User: The target is a hemerythrin-like domain-containing protein from Claviceps: MARESTPPHQNGDHMSDREYTIFNRLAETMEQYHDYFRRNYDFIYNAARTSRRPRHLTEEEFLLSAISLVDEINGHHTTEETHIFPHLATRMPEFDSRRGQLVQQHAVIHRGLVDFEDYVQDCLNGQVLEMDVLREKMDSWGSALMQHMDEEVRMLKADRMIRIWTKDEMQHLPI

The starting minibinder is: MDLENMSLEELKELLQELIQQYFKAMFKLVRSSDDDGHEDFKARREIHRVMARIFREIQIVMYMIQVLEAEEQ

Predicted starting complex, target first:
């Protein structure tokens, strides 16, 4: 899939297309991950909300897709906290591991994911799947995830990053 | 992989490489999902298994770095 082009100067006057690409790089990368998480969350949530599992998946396959989403979100957040956020935190306090808003949001999401995963595993091990319960478990972390994803991308947009980093520094930031 | 003979600096370099591999696998997963609304469940699960293996290696290397840094104190 080709990356969608971003209109010139969308996030700032006097920024060339080349500069915009450099300064918006992290935001665009994170948005691709986030779009994947949104689609997979919506896929599972809509099945739970309507009590209608997609016809092409067995119940086991459906539940395993939920486990995969949990693991992918947790792994993504862990690698961000370990590798990405520490570099950003040198100049952007929102990414600080101790007081940073984004790491605190990861913790809230993780707690909800633990509870959700426990239920899904119980169902894989023989408990009868009840779609209303699955939906309620998803409600406990879903809006927190969506708000977190929007805020993370907003903090990384070109119009903000150009004020904090040089072009050379942007190209050496991890991701 | 012989992690017990690696220096702290070698472990830090390995960690960066593993994280890059993890993100590349995640990109592959994201792109494969975009192409097909009924994407092959087996294909997604296989990429997920690769990601899980890489993530376990990341956790092990992170632990070893933590131990070595504590010993320097």
């Amino acid at each position: 899939m080709a990356r969608e082009s971003t209109p010139p100067h969308q996030n700032g006057d006097h920024m060339s297309d080349r500069e915009y690409t450099i300064f918006n790089r992290l935001a665009e990368t994170m948005e691709q991950y986030h779009d994947y998480f949104r689609r997979n969350y919506d896929f599972i949530y809509n099945a739970a909300r309507t009590s209608r599992r997609p016809r092409h998946l067995t119940e086991e396959e459906f539940l395993l897709s939920a486990i995969s989403l949990v693991d992918e979100i947790n792994g993504h957040h862990t690698t961000e906290e370990t590798h990405i956020f520490p570099h950003l935190a040198t100049r952007m306090p929102e990414f600080d591991s101790r007081r940073g808003q984004l790491v605190q949001q990861h913790a809230v999401i993780h707690r909800g994911l633990v509870d959700f995963e426990d239920y899904v595993q119980d169902c894989l091990n023989g408990q009868v799947l009840e779609m209303d319960v699955l939906r309620e478990k998803m409600d406990s972390w879903g809006s927190a995830l969506m708000q977190h994803m929007d805020e993370e991308v907003r903090m990384l947009k070109a119009d903000r990053m150009i004020r904090i980093w040089t072009k050379d520094e942007m190209q050496h930031l991890p991701i | 992989m012989d992690l017990e003979n690696m220096s702290l600096e070698e472990l830090k370099e390995l960690l960066q490489e593993l994280i890059q591999q993890y993100f590349k696998a995640m990109f592959k997963l994201v792109r494969s999902s975009d192409d097909d609304g009924h994407e092959d469940f087996k294909a997604r699960r296989e990429i997920h298994r690769v990601m899980a293996r890489i993530f376990r290696e990341i956790q092990i290397v992170m632990y070893m770095i933590q131990v070595l840094e504590a010993e320097e104190q």

Where do they meet?

Reply: The binder's two helices lie against a mostly helical target surface, including the aromatics Y33, Y36 and F37 and the stretch from S68 to I84. All structures and binding outcomes here are computed, not measured.

User: The first round is R31Y+D34K. Binder R31, in helix 1, has no steady contact, while loop residue D34 forms a salt bridge with target R39. True or false: the variant is predicted to bind less tightly than the starting design.

Reply: False; predicted binding is roughly equal, so the start remains the current lead. Y31 rests against target Q32, and K34 loses the bridge. Either both changes matter little or they cancel.

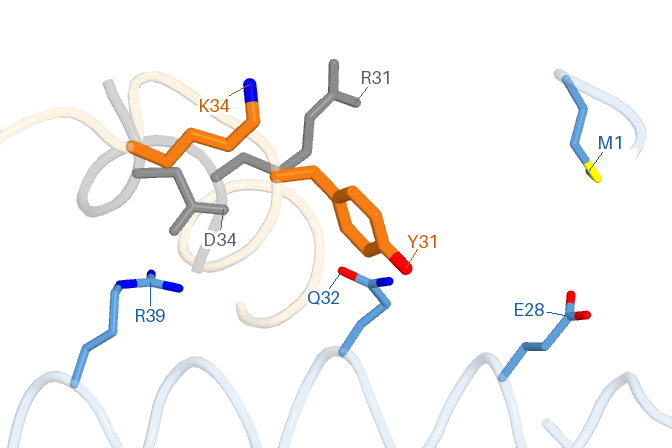
R31Y+D34K near target Q32 and R39, with old side chains gray, new ones orange and target residues blue. Only one of the repeated predictions is pictured each time, with dashes for its possible hydrogen bonds; the text goes by what most predictions agree on, which may be fewer bonds.

User: Binder M26, in helix 1, packs against target Y33, Y36 and F37, and R45, in helix 2, hydrogen-bonds to S68. If we make M26G+R45S, do we lose predicted affinity?

Reply: No, it is kept, and the lead stands. G26 only grazes Y33, and S45 has no steady partner. The contacts don't explain why losing so much costs so little.

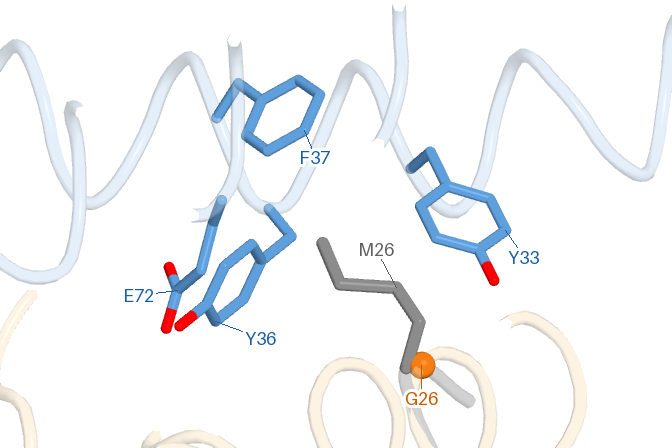
M26G beside target Y33, Y36, F37 and E72.

User: In helix 2, H48 touches target S68 and hydrogen-bonds to D71, while M62 meets T82. Up, down or flat: how does H48F+M62R affect predicted binding?

Reply: Down, so we discard it. No reliable pose emerges. Phenylalanine cannot replace histidine's hydrogen bond, and arginine brings charge to a packing contact; either could be responsible.

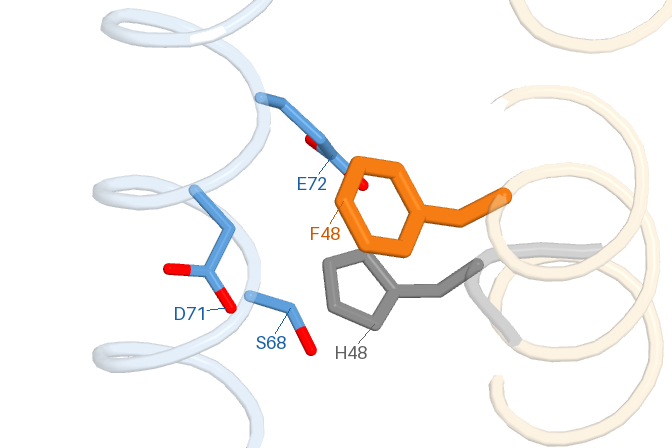
H48F beside target S68, D71 and E72.

User: Binder E9, early in helix 1, has no steady target contact. True or false: E9P weakens predicted binding.

Reply: False; it is about level, and the lead is unchanged. P9 also stays clear of the target, though the distant bridge from binder D34 to R39 disappears. Proline is probably tolerable so near a helix's start.

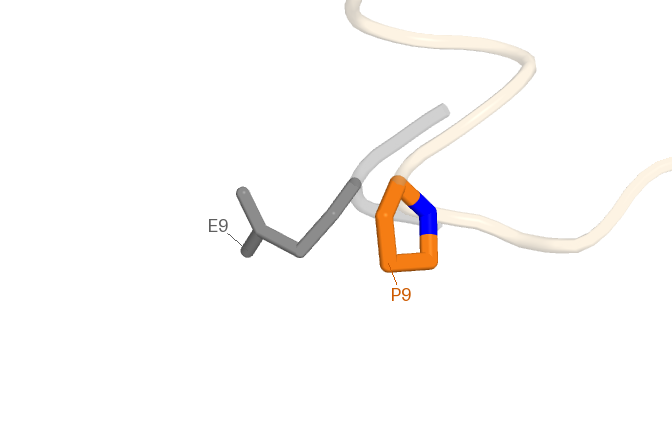
E9P, with no target residue close enough to draw.

User: L29, in helix 1, lies against target Y36 and E72. Does L29M cost predicted affinity?

Reply: No, it holds, and the lead keeps leucine. M29 retains Y36 but not E72, suggesting that a similar hydrophobic side chain serves equally well.

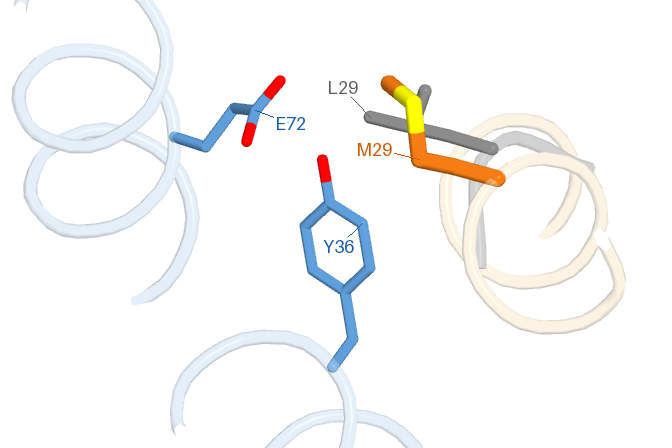
L29M beside target Y36 and E72.

User: In helix 1, L15 just brushes target T82, while F23 contacts Y33, T79, I84 and I175. Up, down or flat for L15F+F23M in the predictions?

Reply: Up, and this becomes the current lead. F15 packs against T82, M23 sits among T79, H83 and I84, and binder M26 gains E72. The larger ring may bridge a gap while flexible methionine fits its hollow better, but neither mutation can be credited alone.

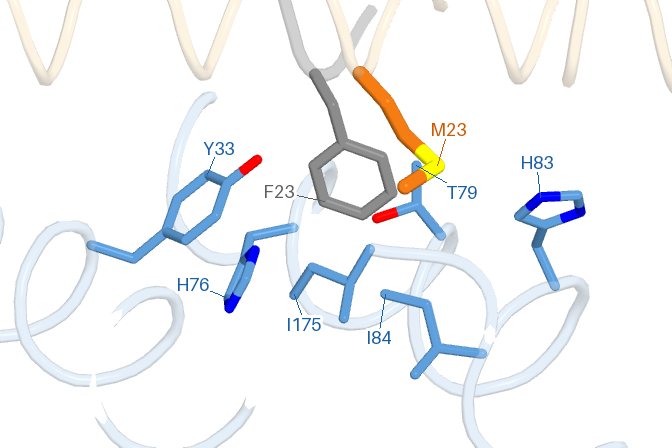
F23M among target Y33, T79, H83, I84 and I175.

User: Binder I19, in helix 1, touches target T79 and H83; F41, in helix 2, touches L57, E61 and S65. True or false: I19H+F41H is expected to bind less tightly than the current lead.

Reply: True, predicted binding is far weaker, and we drop it. The binder cannot be placed with confidence. Two hydrophobic contacts become more polar at once, which plausibly undermines both.

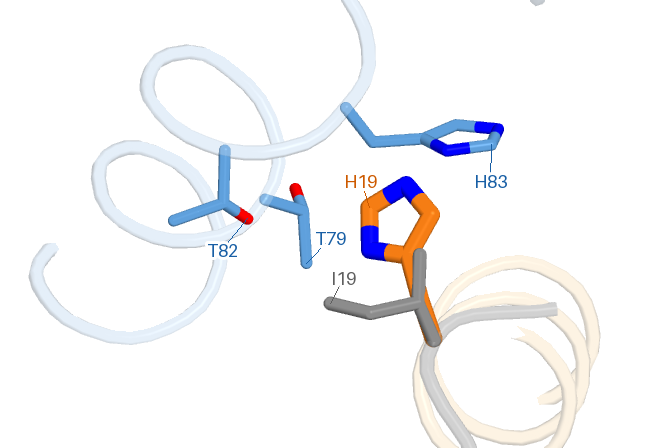
I19H, laid onto the earlier design's pose, near target T79, T82 and H83.

User: In the current lead, L29 rests on target Y36. If we make L29P, do we lose predicted affinity?

Reply: Yes, it falls sharply, so leucine stays. The pose becomes uncertain. Since methionine is tolerated here, the likely problem is the backbone: proline lacks the amide hydrogen needed this far into a helix.

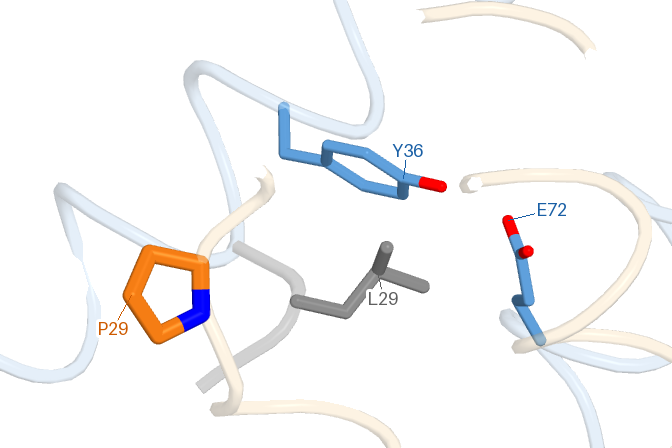
L29P, laid onto the earlier design's pose, near target Y36 and E72.

User: Y22, in helix 1, lies over target G75 and T79, and M26 contacts Y33, Y36, F37 and E72. Which way does Y22N+M26Y move predicted binding?

Reply: Far down, with no dependable pose, so it is set aside. Asparagine may leave the surface over G75 uncovered, and tyrosine may crowd the target's aromatics. This round cannot separate the two.

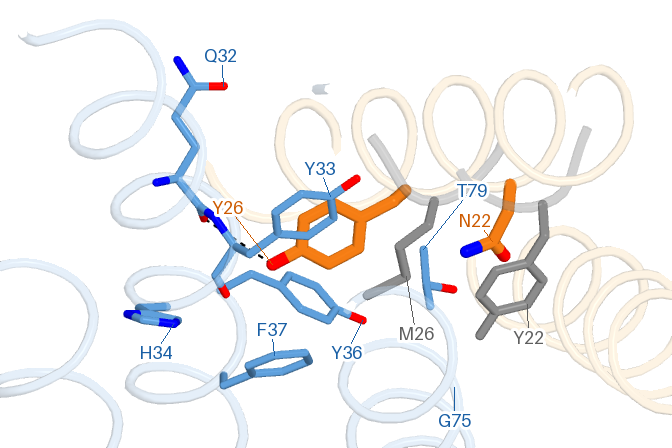
Y22N+M26Y near target Y33, Y36, F37, G75 and T79.

User: Take Y22S alone, changing that same ring over G75 and T79. True or false: predicted binding weakens.

Reply: True, and the lead keeps tyrosine. S22 hardly reaches T79, and binder F55 loses target T78. Glycine has no side chain, so G75 probably leaves room that a broad ring fills and serine cannot.

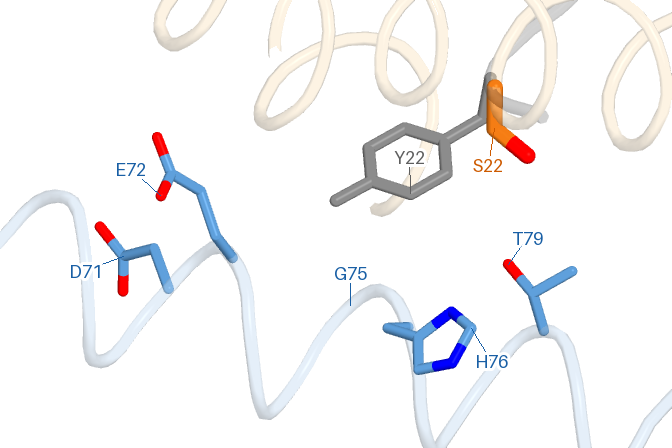
Y22S near target G75, H76 and T79.

User: Binder L29 contacts target Y36, and R31 only skims Q32. Does L29M+R31M sacrifice predicted affinity?

Reply: No, it is about the same, and neither mutation is adopted. M29 touches Y36 and E72, M31 meets Q32, and binder M26 gains H76, but binder F27 loses Q32. Contacts seem to be redistributed without net benefit.

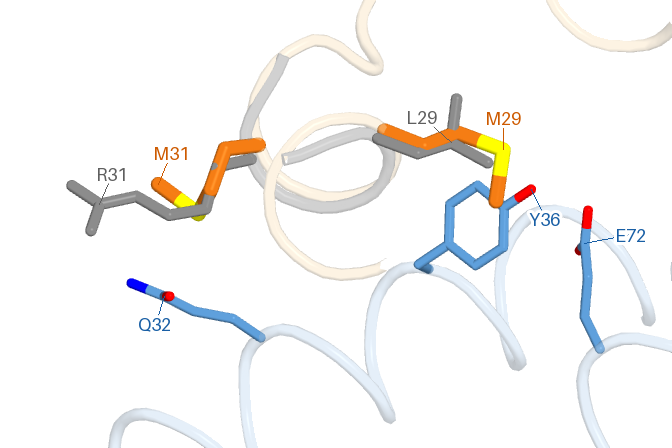
L29M+R31M beside target Q32, Y36 and E72.

User: Binder F15 sits on target T82, and F41 on L57, E61 and S65. Is predicted binding up, down or flat with F15I+F41R?

Reply: Down, so both phenylalanines stay. I15 loses T82, which binder I19 picks up, and R41 merely grazes target H56. Binder S33 also lets go of Y36 and R39, and H48 of D71. Both rings may supply useful packing, though their shares are unresolved.

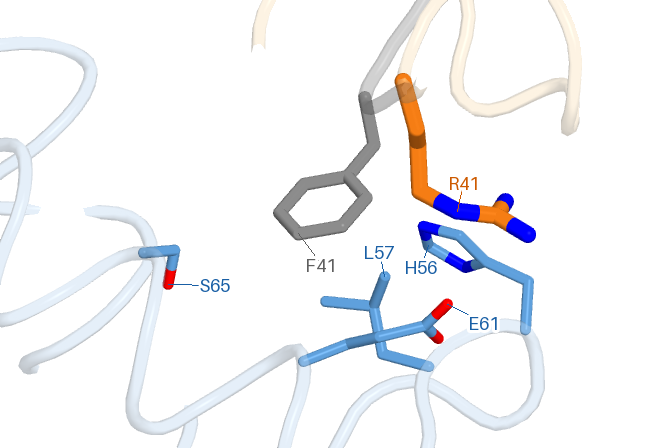
F41R near target H56, L57, E61 and S65.

User: Binder loop residue S33 touches target Y36 and hydrogen-bonds to R39. True or false: S33A is predicted to bind less tightly.

Reply: False; it comes out roughly equal, leaving the lead as it is. A33 keeps Y36 without the hydrogen bond, which therefore appears dispensable.

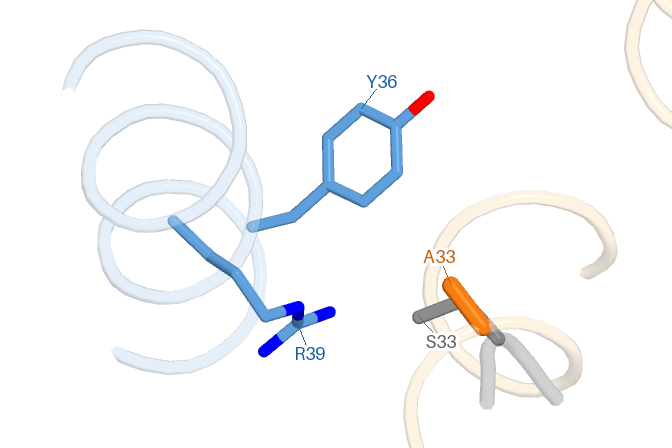
S33A beside target Y36 and R39.

User: L18, in helix 1, has no steady contact, while M26 meets target Y33, Y36, F37 and E72. If we make L18T+M26H, do we lose predicted affinity?

Reply: No, we gain it, and this is the new lead. T18 remains out of contact. H26 gives up Y36, keeps the other three and hydrogen-bonds to E72. Elsewhere, binder Q20 gains H83 and H48 loses its packing against D71. A compact polar ring may suit aromatics bordered by an acid, though T18 could contribute indirectly.

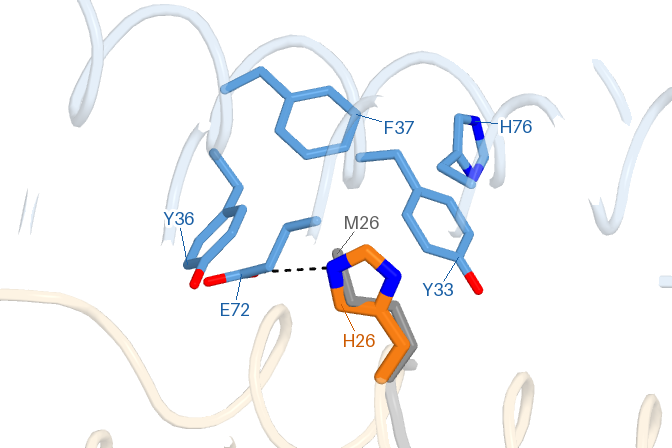
M26H among target Y33, Y36, F37, E72 and H76.

User: F55, in helix 2, covers target G75 and T78. Up, down or flat: what is predicted for F55M?

Reply: Up, so it is carried forward. M55 keeps both partners, and binder M23 now reaches target I175. The flexible chain may let the helices settle more snugly.

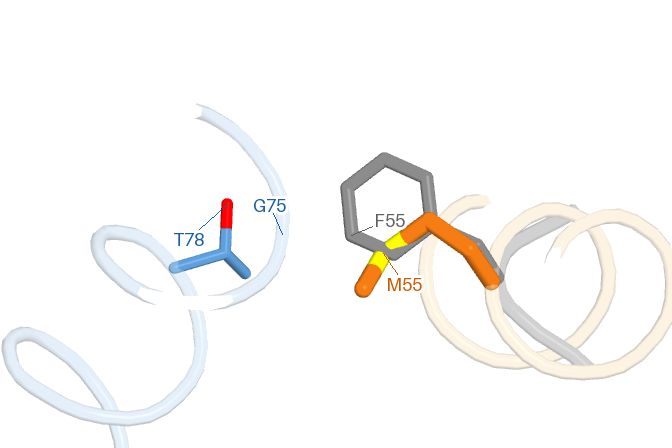
F55M beside target G75 and T78.

User: Which design is best overall?

Reply: The one carrying L15F+L18T+F23M+M26H+F55M. It has a confidently modelled interface and is predicted to bind far better than the start.

Its sequence is: MDLENMSLEELKELFQETIQQYMKAHFKLVRSSDDDGHEDFKARREIHRVMARIMREIQIVMYMIQVLEAEEQ

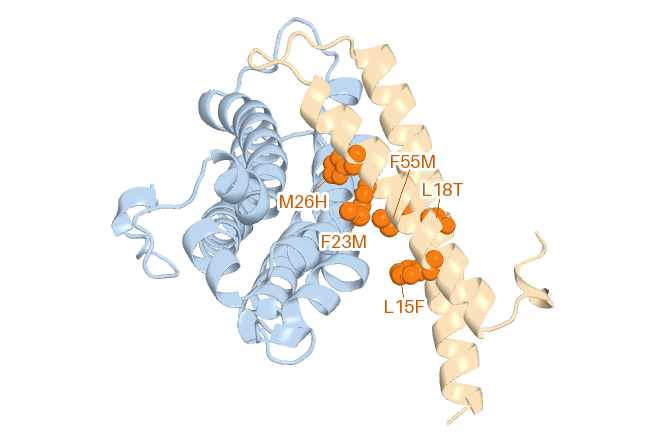
The final complex, with the target pale blue, the binder pale orange and side chains that differ from the start as orange spheres.

User: What does this target want from a binder?

Reply: The predictions favor a largely hydrophobic face on helix 1: F15 on target T82, I19 and M23 around T79 and H83, a broad ring at 22 over G75, and L29 and V30 against Y36. Histidine at 26 suits the junction of target Y33, F37 and E72. On helix 2, they favor F41 against L57, a hydrogen-bonding H48 near S68 and E72, methionine at 55 over G75 and T78, and M62 on T82. The evidence is clearest at binder positions 22, 29 and 55, which are changed singly.

Binder positions 9, 31, 33 and 34 appear forgiving. Avoid proline at 29 and a small polar residue at 22. Be wary too of polar or charged replacements at 19, 41 and 62, isoleucine at 15, tyrosine at 26 and phenylalanine at 48, though each appears only in a pair of mutations.